# Nanobody mutations at a helical surface of a ribonuclease P protein

The surface covered by this nanobody consists mainly of helical segments, bordered by a short stretch of strand and a proline-bearing loop. It belongs to the ribonuclease P protein component from the Nitrospinae/Tectomicrobia group.

Target sequence: MRIRRGAEFALVLRKGRKRGNPLFTLHILRTEGAAVRLGVIASRGAGGAVQRNRAKRLLREAFRRLRPGLPPGLDMVAVAKRPLAEAGLSDVEGALRDALDRSGR

Starting nanobody: EVQLVESGGGLVQPGGSLTLSCAASGSSVSRYTMAWYRQAPGKKRELVAGILPKGVFWYMDSVKGRFTISRDNAKNSVYLQMNSLRAEDTAVYYCAAHGYGEGVFRYYWGQGTLVTVSS

Predicted complex (target, then binder):
């Protein structure tokens, strides 16, 4: 489910299409494999350690809820913004769904 | 459902100021994340600023320190104070509301207001 290698992160950030909203920026790259994967970046701009960890958890949980309905062959990186840690899970899920709908075409 | 109407756009010289307003009707936006986006000719729409129901805000780097987003739930309205305007800020500015309404996640958009920064 997760992107775990730095080179994979860099490829998605460099080549993926971007979709921004108040909670995060999503980078989306189509791949030839079957996997649907999410990497999460929460830098100090996204808050202190507690906030960054919450932002990562919210994005990963939202992704888990949406993953069954996604087409195969997606590598994604979400870059958290400061408000994310204060958002409700339903809003994070909705924002993630919207970003994917515009790109899953 | 929510209708959004932007106002306050216009022609302004570089270094000038404008206040954009976004009046919401139909339903309260107090529980929605509110945002301003902009789209310059030939460019993609981009997020400028956002504000959560709880008041946590975000700005794109190029406007930080110059623009201020605020909300007034009593007037069901959102504002964008734009100071130290530059030619690069020329765009149509859109107000947006993001959140759950009637059990469905919704994005509501206004019609836009034009801001032109020119000598």

In the starting design, CDR2 lies against target Lys81, Arg82, Pro83 and Glu86, while CDR3 reaches along the target from Ser90 to Asp98. Binder Thr33, Leu47 and His98 gather around target Pro22. Numbering is sequential along each chain.

All structures and effects on binding are computed, not measured, and may be mistaken. Each step mutates the running best, and a mutation is carried forward only where stated.

## Step 1: Lys54Asp

Binder Lys54, in CDR2, makes only glancing contact with target Glu86. Aspartate here is predicted to destabilize the complex severely. The variant has no reliable modelled pose, but reversing the charge plausibly turns attraction to Glu86 into repulsion.

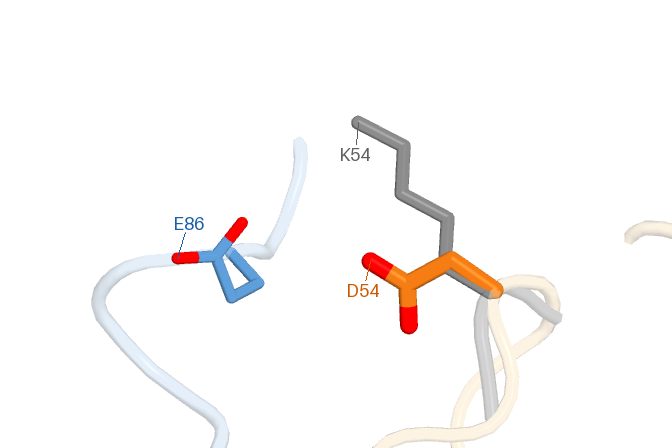
Lys54Asp near target Glu86, overlaid on the earlier pose, with the old side chain gray, the new one orange and target residues blue. In every panel, a dashed line is a polar contact in that particular model; the description keeps to bonds found in a majority of the models.

## Step 2: Trp58Phe

The indole of binder Trp58, in CDR2, rests against target Lys81 and Pro83. With phenylalanine, predicted affinity falls. The new contacts are uncertain, although a smaller ring would probably cover less of the proline and the lysine's hydrocarbon stem.

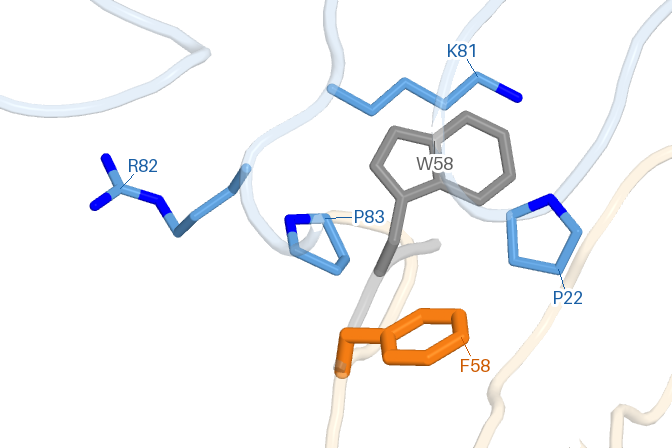
Trp58Phe with target Pro22, Lys81, Arg82 and Pro83.

## Step 3: Leu52His

Binder Leu52, also in CDR2, sits against target Pro83 and Glu86. Histidine is predicted to be strongly deleterious, and the variant cannot be placed with confidence. A flat, polar imidazole may suit the nonpolar proline ring less well than leucine does.

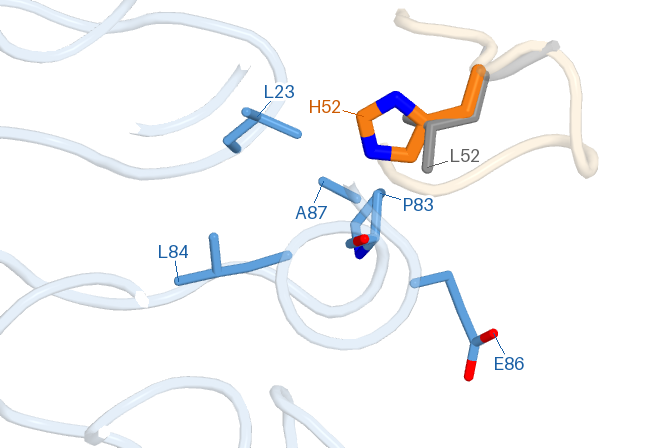
Leu52His overlaid on the earlier pose, among target Leu23, Pro83, Glu86 and Ala87.

## Step 4: Val56Tyr

Tyrosine replaces binder Val56, a CDR2 residue touching target Arg82, Pro83 and Glu86. The mutation is expected to reduce affinity. No dependable arrangement emerges, but the ring may be too bulky for a space that accommodates valine.

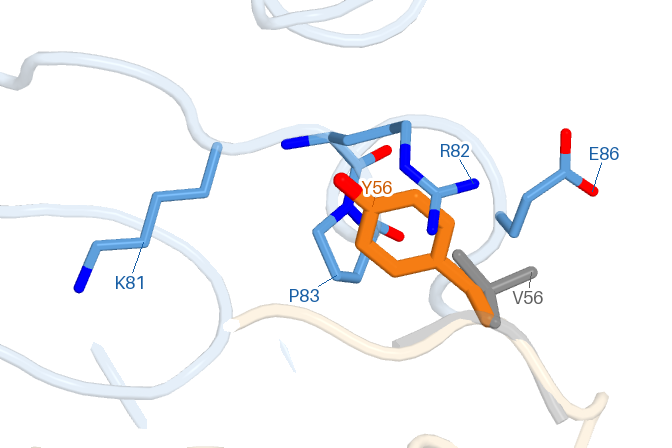
Val56Tyr superimposed on the earlier pose, with target Lys81, Arg82, Pro83 and Glu86.

## Step 5: Val56Lys

The same valine, beside target Arg82, Pro83 and Glu86, now becomes lysine. Predicted affinity falls sharply, and the binding geometry is unresolved. Although lysine could in principle pair with Glu86, repulsion from Arg82 and the loss of compact nonpolar contact may outweigh this.

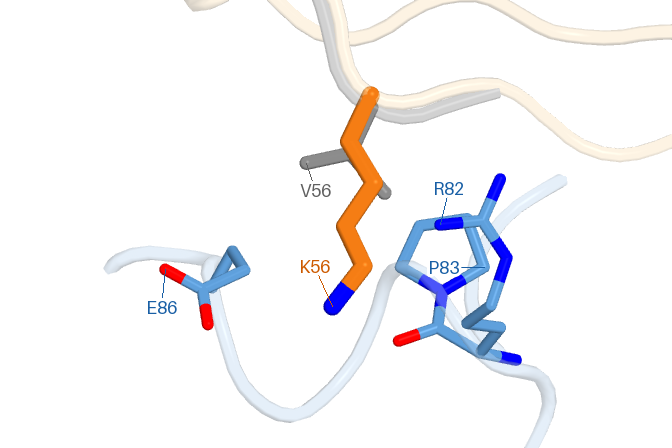
Val56Lys overlaid on the earlier pose, with target Arg82, Pro83 and Glu86.

## Step 6: Phe57Pro

Binder Phe57, in CDR2, forms a hydrogen bond to target Arg82 through its backbone. Proline is predicted to destabilize the complex greatly, leaving no trustworthy pose. It lacks an amide hydrogen and restricts backbone angles, so it may distort the segment between binder Val56 and Trp58.

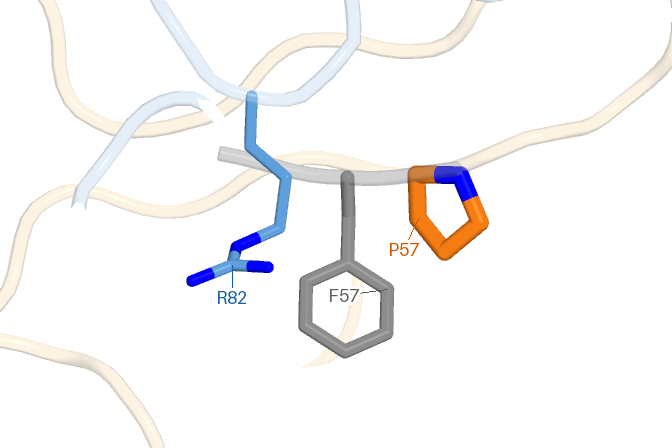
Phe57Pro beside target Arg82.

## Step 7: Tyr100Phe

In CDR3, binder Tyr100 lies against target Ser90 and hydrogen-bonds to its backbone. The change to phenylalanine is predicted to be deleterious. Its contacts cannot be assigned reliably, but because only the hydroxyl is removed, hydrogen bonding probably matters here.

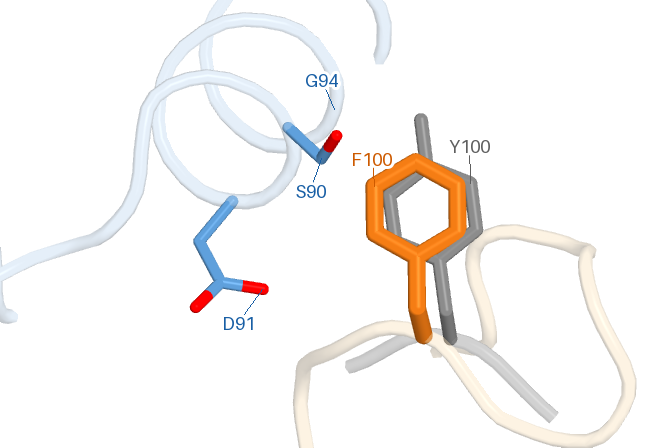
Tyr100Phe with target Ser90, Asp91 and Gly94.

## Step 8: Phe105Tyr

Binder Phe105, in CDR3, covers target Gly94 and Ala95. Tyrosine is predicted to stabilize the complex, and the mutation joins the running best. The new residue keeps these contacts and also reaches target Asp91. The small helical residues probably leave room for a flat ring, while the hydroxyl may suit the polar edge of the patch, though no hydrogen bond is modelled.

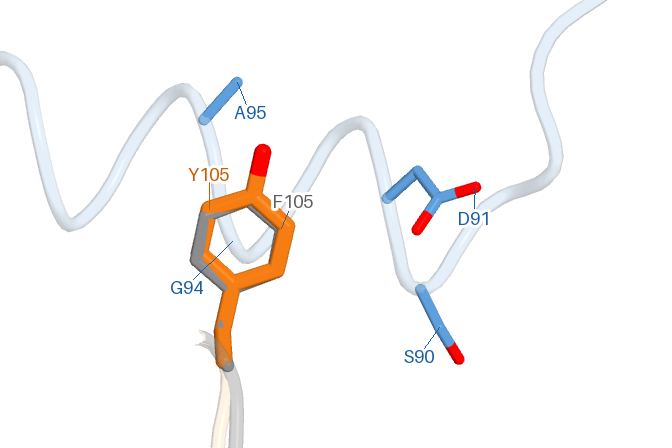
Phe105Tyr with target Ser90, Asp91, Gly94 and Ala95.

## Step 9: Val56Arg

In the new running best, binder Val56 contacts target Pro83 and Glu86. Arginine is expected to reduce affinity markedly, and its placement is uncertain. Like lysine, it fares worse than tyrosine did, suggesting that positive charge near target Arg82 adds to the cost of size.

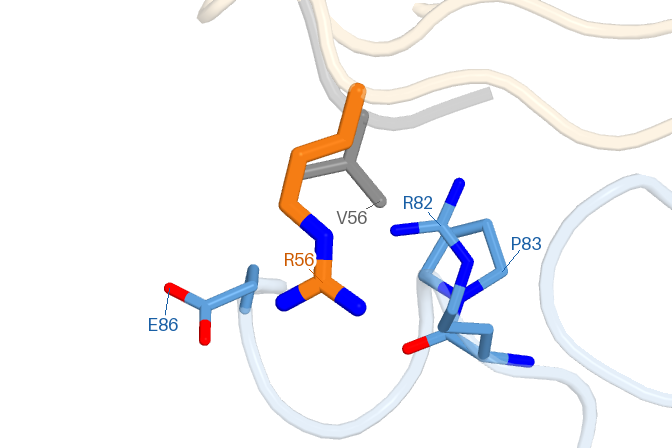
Val56Arg overlaid on the earlier pose, with target Arg82, Pro83 and Glu86.

## Step 10: Phe57Pro

Proline again replaces binder Phe57, which now only brushes target Arg82 and Pro83. Predicted affinity falls steeply, with no well-defined pose. So large a loss at so light a contact points to backbone shape as the likely cause.

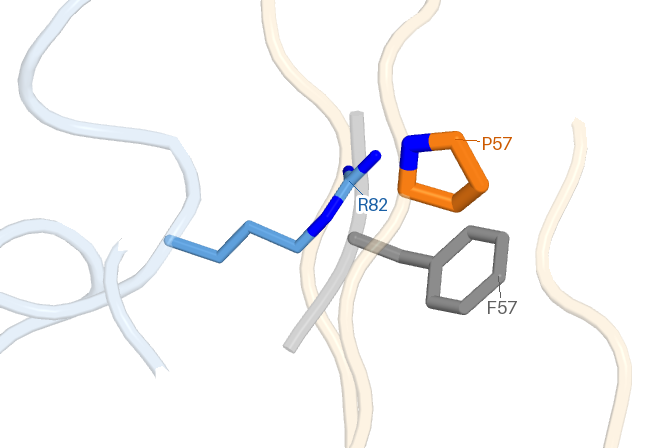
Phe57Pro and target Arg82.

## Step 11: Tyr100Thr

Binder Tyr100, still touching target Ser90 and bonded to its backbone, becomes threonine. Predicted affinity rises, and the mutation is carried forward. Thr100 hydrogen-bonds to target Asp91 through both its side chain and its backbone. Together with the phenylalanine result, this suggests that a well-placed hydroxyl matters more here than an aromatic ring.

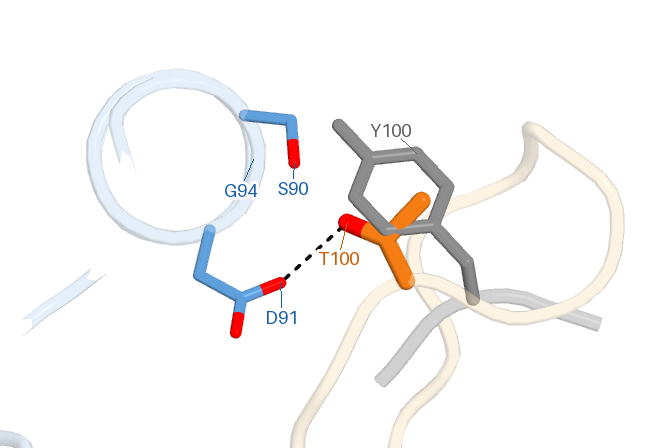
Tyr100Thr with target Ser90, Asp91 and Gly94.

## Step 12: Tyr105Met

Binder Tyr105 spans target Asp91, Gly94 and Ala95. Methionine in its place is predicted to be highly deleterious. The resulting pose is unreliable, but a flexible chain probably cannot cover this shallow surface as either aromatic ring does.

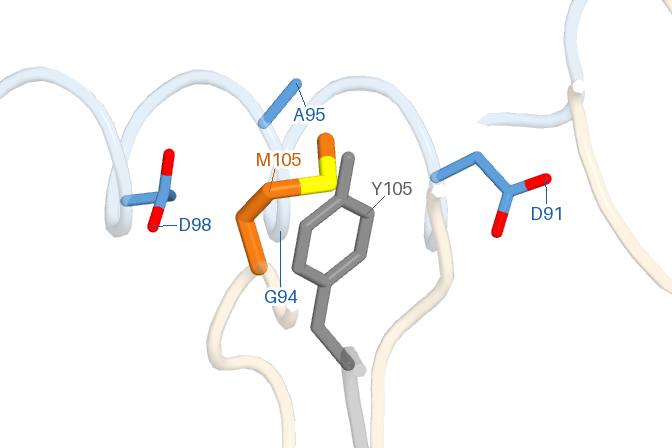
Tyr105Met superimposed on the earlier pose, with target Asp91, Gly94, Ala95 and Asp98.

## Step 13: Thr33Ser

Binder Thr33, in CDR1, leans against target Pro22. Serine is predicted to destabilize the complex substantially. Ser33 keeps no persistent contact with the target, and a hydrogen bond gained between binder Thr100 and target Ser90 does not compensate. Threonine's methyl group probably supplies the nonpolar contact with the proline.

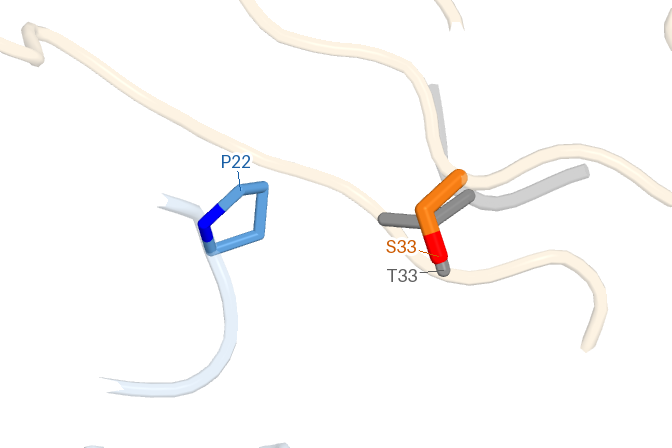
Thr33Ser beside target Pro22.

## Step 14: Trp58Phe

Binder Trp58, lying against target Lys81 and Pro83, becomes phenylalanine again, now with binder Thr100 and Tyr105 present. The mutation is expected to reduce affinity greatly. Phe58 retains Pro83 but loses Lys81. Elsewhere, binder Leu47 loses target Asn21, binder Val56 loses target Pro83, and binder Lys64 approaches the like-charged target Arg82. The larger indole therefore seems to help seat the surrounding interface.

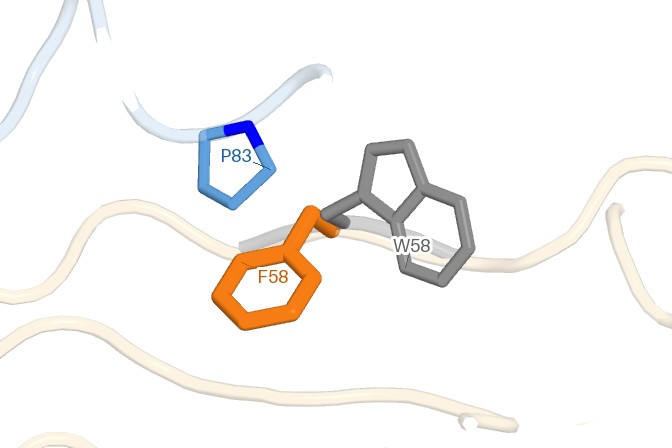
Trp58Phe beside target Pro83, with the old binder overlaid on the new pose.

## Step 15: Leu52Lys

Lysine replaces binder Leu52 at its contact with target Pro83 and Glu86. A large fall in predicted affinity follows, and the new contacts are unresolved. As with histidine, the likely cost is the loss of a fitted nonpolar surface, despite the nearby glutamate.

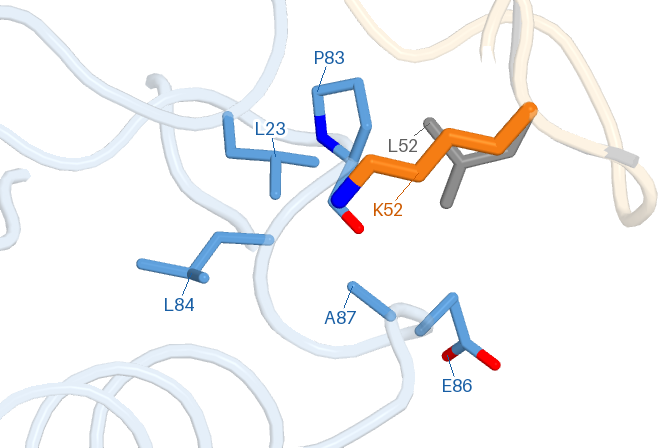
Leu52Lys overlaid on the earlier pose, among target Leu23, Pro83, Glu86 and Ala87.

## Step 16: Gly99Arg

Binder Gly99, in CDR3, just grazes target Asp91. Arginine is predicted to be strongly deleterious, and no convincing pose results. The contacts alone do not explain this, although the loop may need glycine's flexibility or lack room for a long side chain.

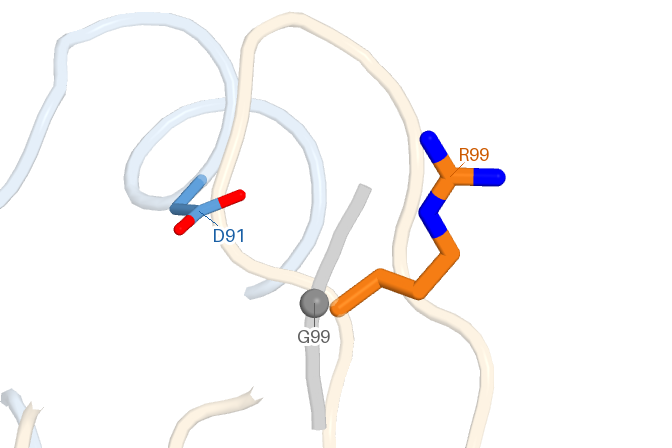
Gly99Arg superimposed on the earlier pose, near target Asp91.

## Step 17: Trp58Tyr

Binder Trp58, covering target Lys81 and Pro83, is changed to tyrosine. This is predicted to destabilize the complex severely. The geometry is uncertain, but the result agrees with phenylalanine: a single ring, with or without a hydroxyl, appears unable to replace the indole.

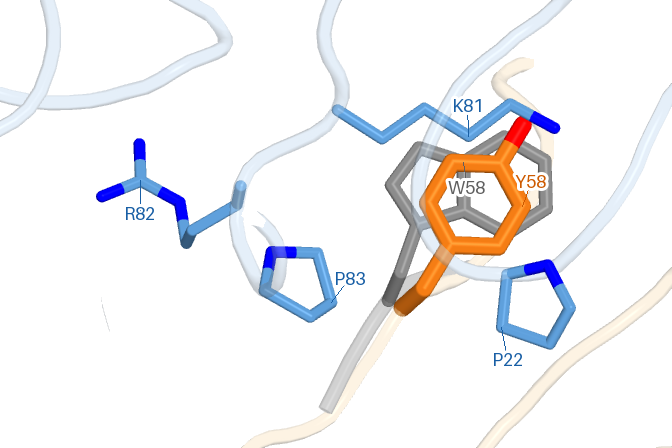
Trp58Tyr with target Pro22, Lys81, Arg82 and Pro83.

## Step 18: Tyr107Asn

Binder Tyr107, in CDR3, rests against target Asp98. Asparagine is expected to enhance affinity greatly, and the mutation is kept. Asn107 forms a hydrogen bond to Asp98, and its short amide is probably a better partner for the carboxylate than a bulky ring.

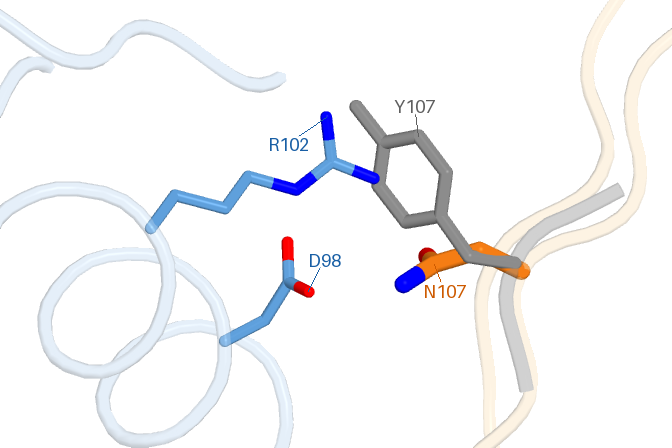
Tyr107Asn with target Asp98 and Arg102.

## Tyr100Thr/Phe105Tyr/Tyr107Asn

The best design overall is Tyr100Thr/Phe105Tyr/Tyr107Asn. Its predicted affinity is far above that of the start, and its interface is modelled with confidence.

Final nanobody: EVQLVESGGGLVQPGGSLTLSCAASGSSVSRYTMAWYRQAPGKKRELVAGILPKGVFWYMDSVKGRFTISRDNAKNSVYLQMNSLRAEDTAVYYCAAHGTGEGVYRNYWGQGTLVTVSS

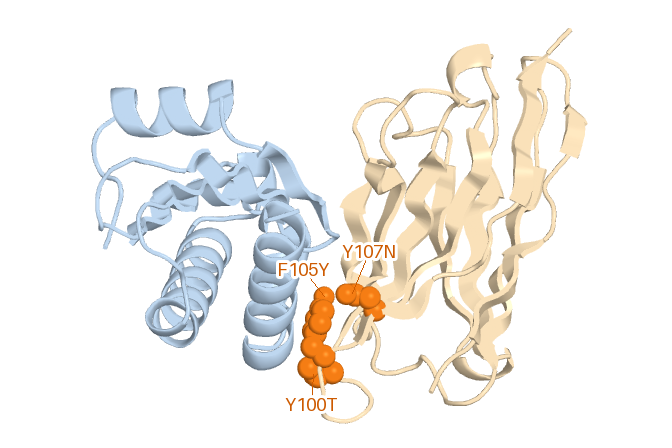
The whole final complex, with the target pale blue, the binder pale orange and side chains that differ from the start as orange spheres.

Around the target's prolines, the predictions favor closely fitted nonpolar contact. Target Pro83 and its neighbors are best served by binder Leu52, a compact Val56 and the full indole of Trp58. Target Pro22 is met by binder Thr33, whose methyl appears important, and by binder Leu47 and His98, which are not varied here.

Along the target helix from Ser90 to Asp98, the predictions favor short hydrogen-bonding side chains on either side of an aromatic ring. In the final model, binder Thr100 bonds to target Ser90 and Asp91, binder Tyr105 covers target Asp91, Gly94 and Ala95, and binder Asn107 bonds to target Asp98.

In the binder, the predictions disfavor serine at 33, polar or charged residues at 52, aspartate at 54, bulky or basic residues at 56, proline at 57, smaller rings at 58, arginine at 99, and loss of the hydroxyl at 100 or the ring at 105. A nearby acidic target residue is not sufficient reason to add positive charge, since every lysine or arginine introduced here sharply lowers predicted affinity.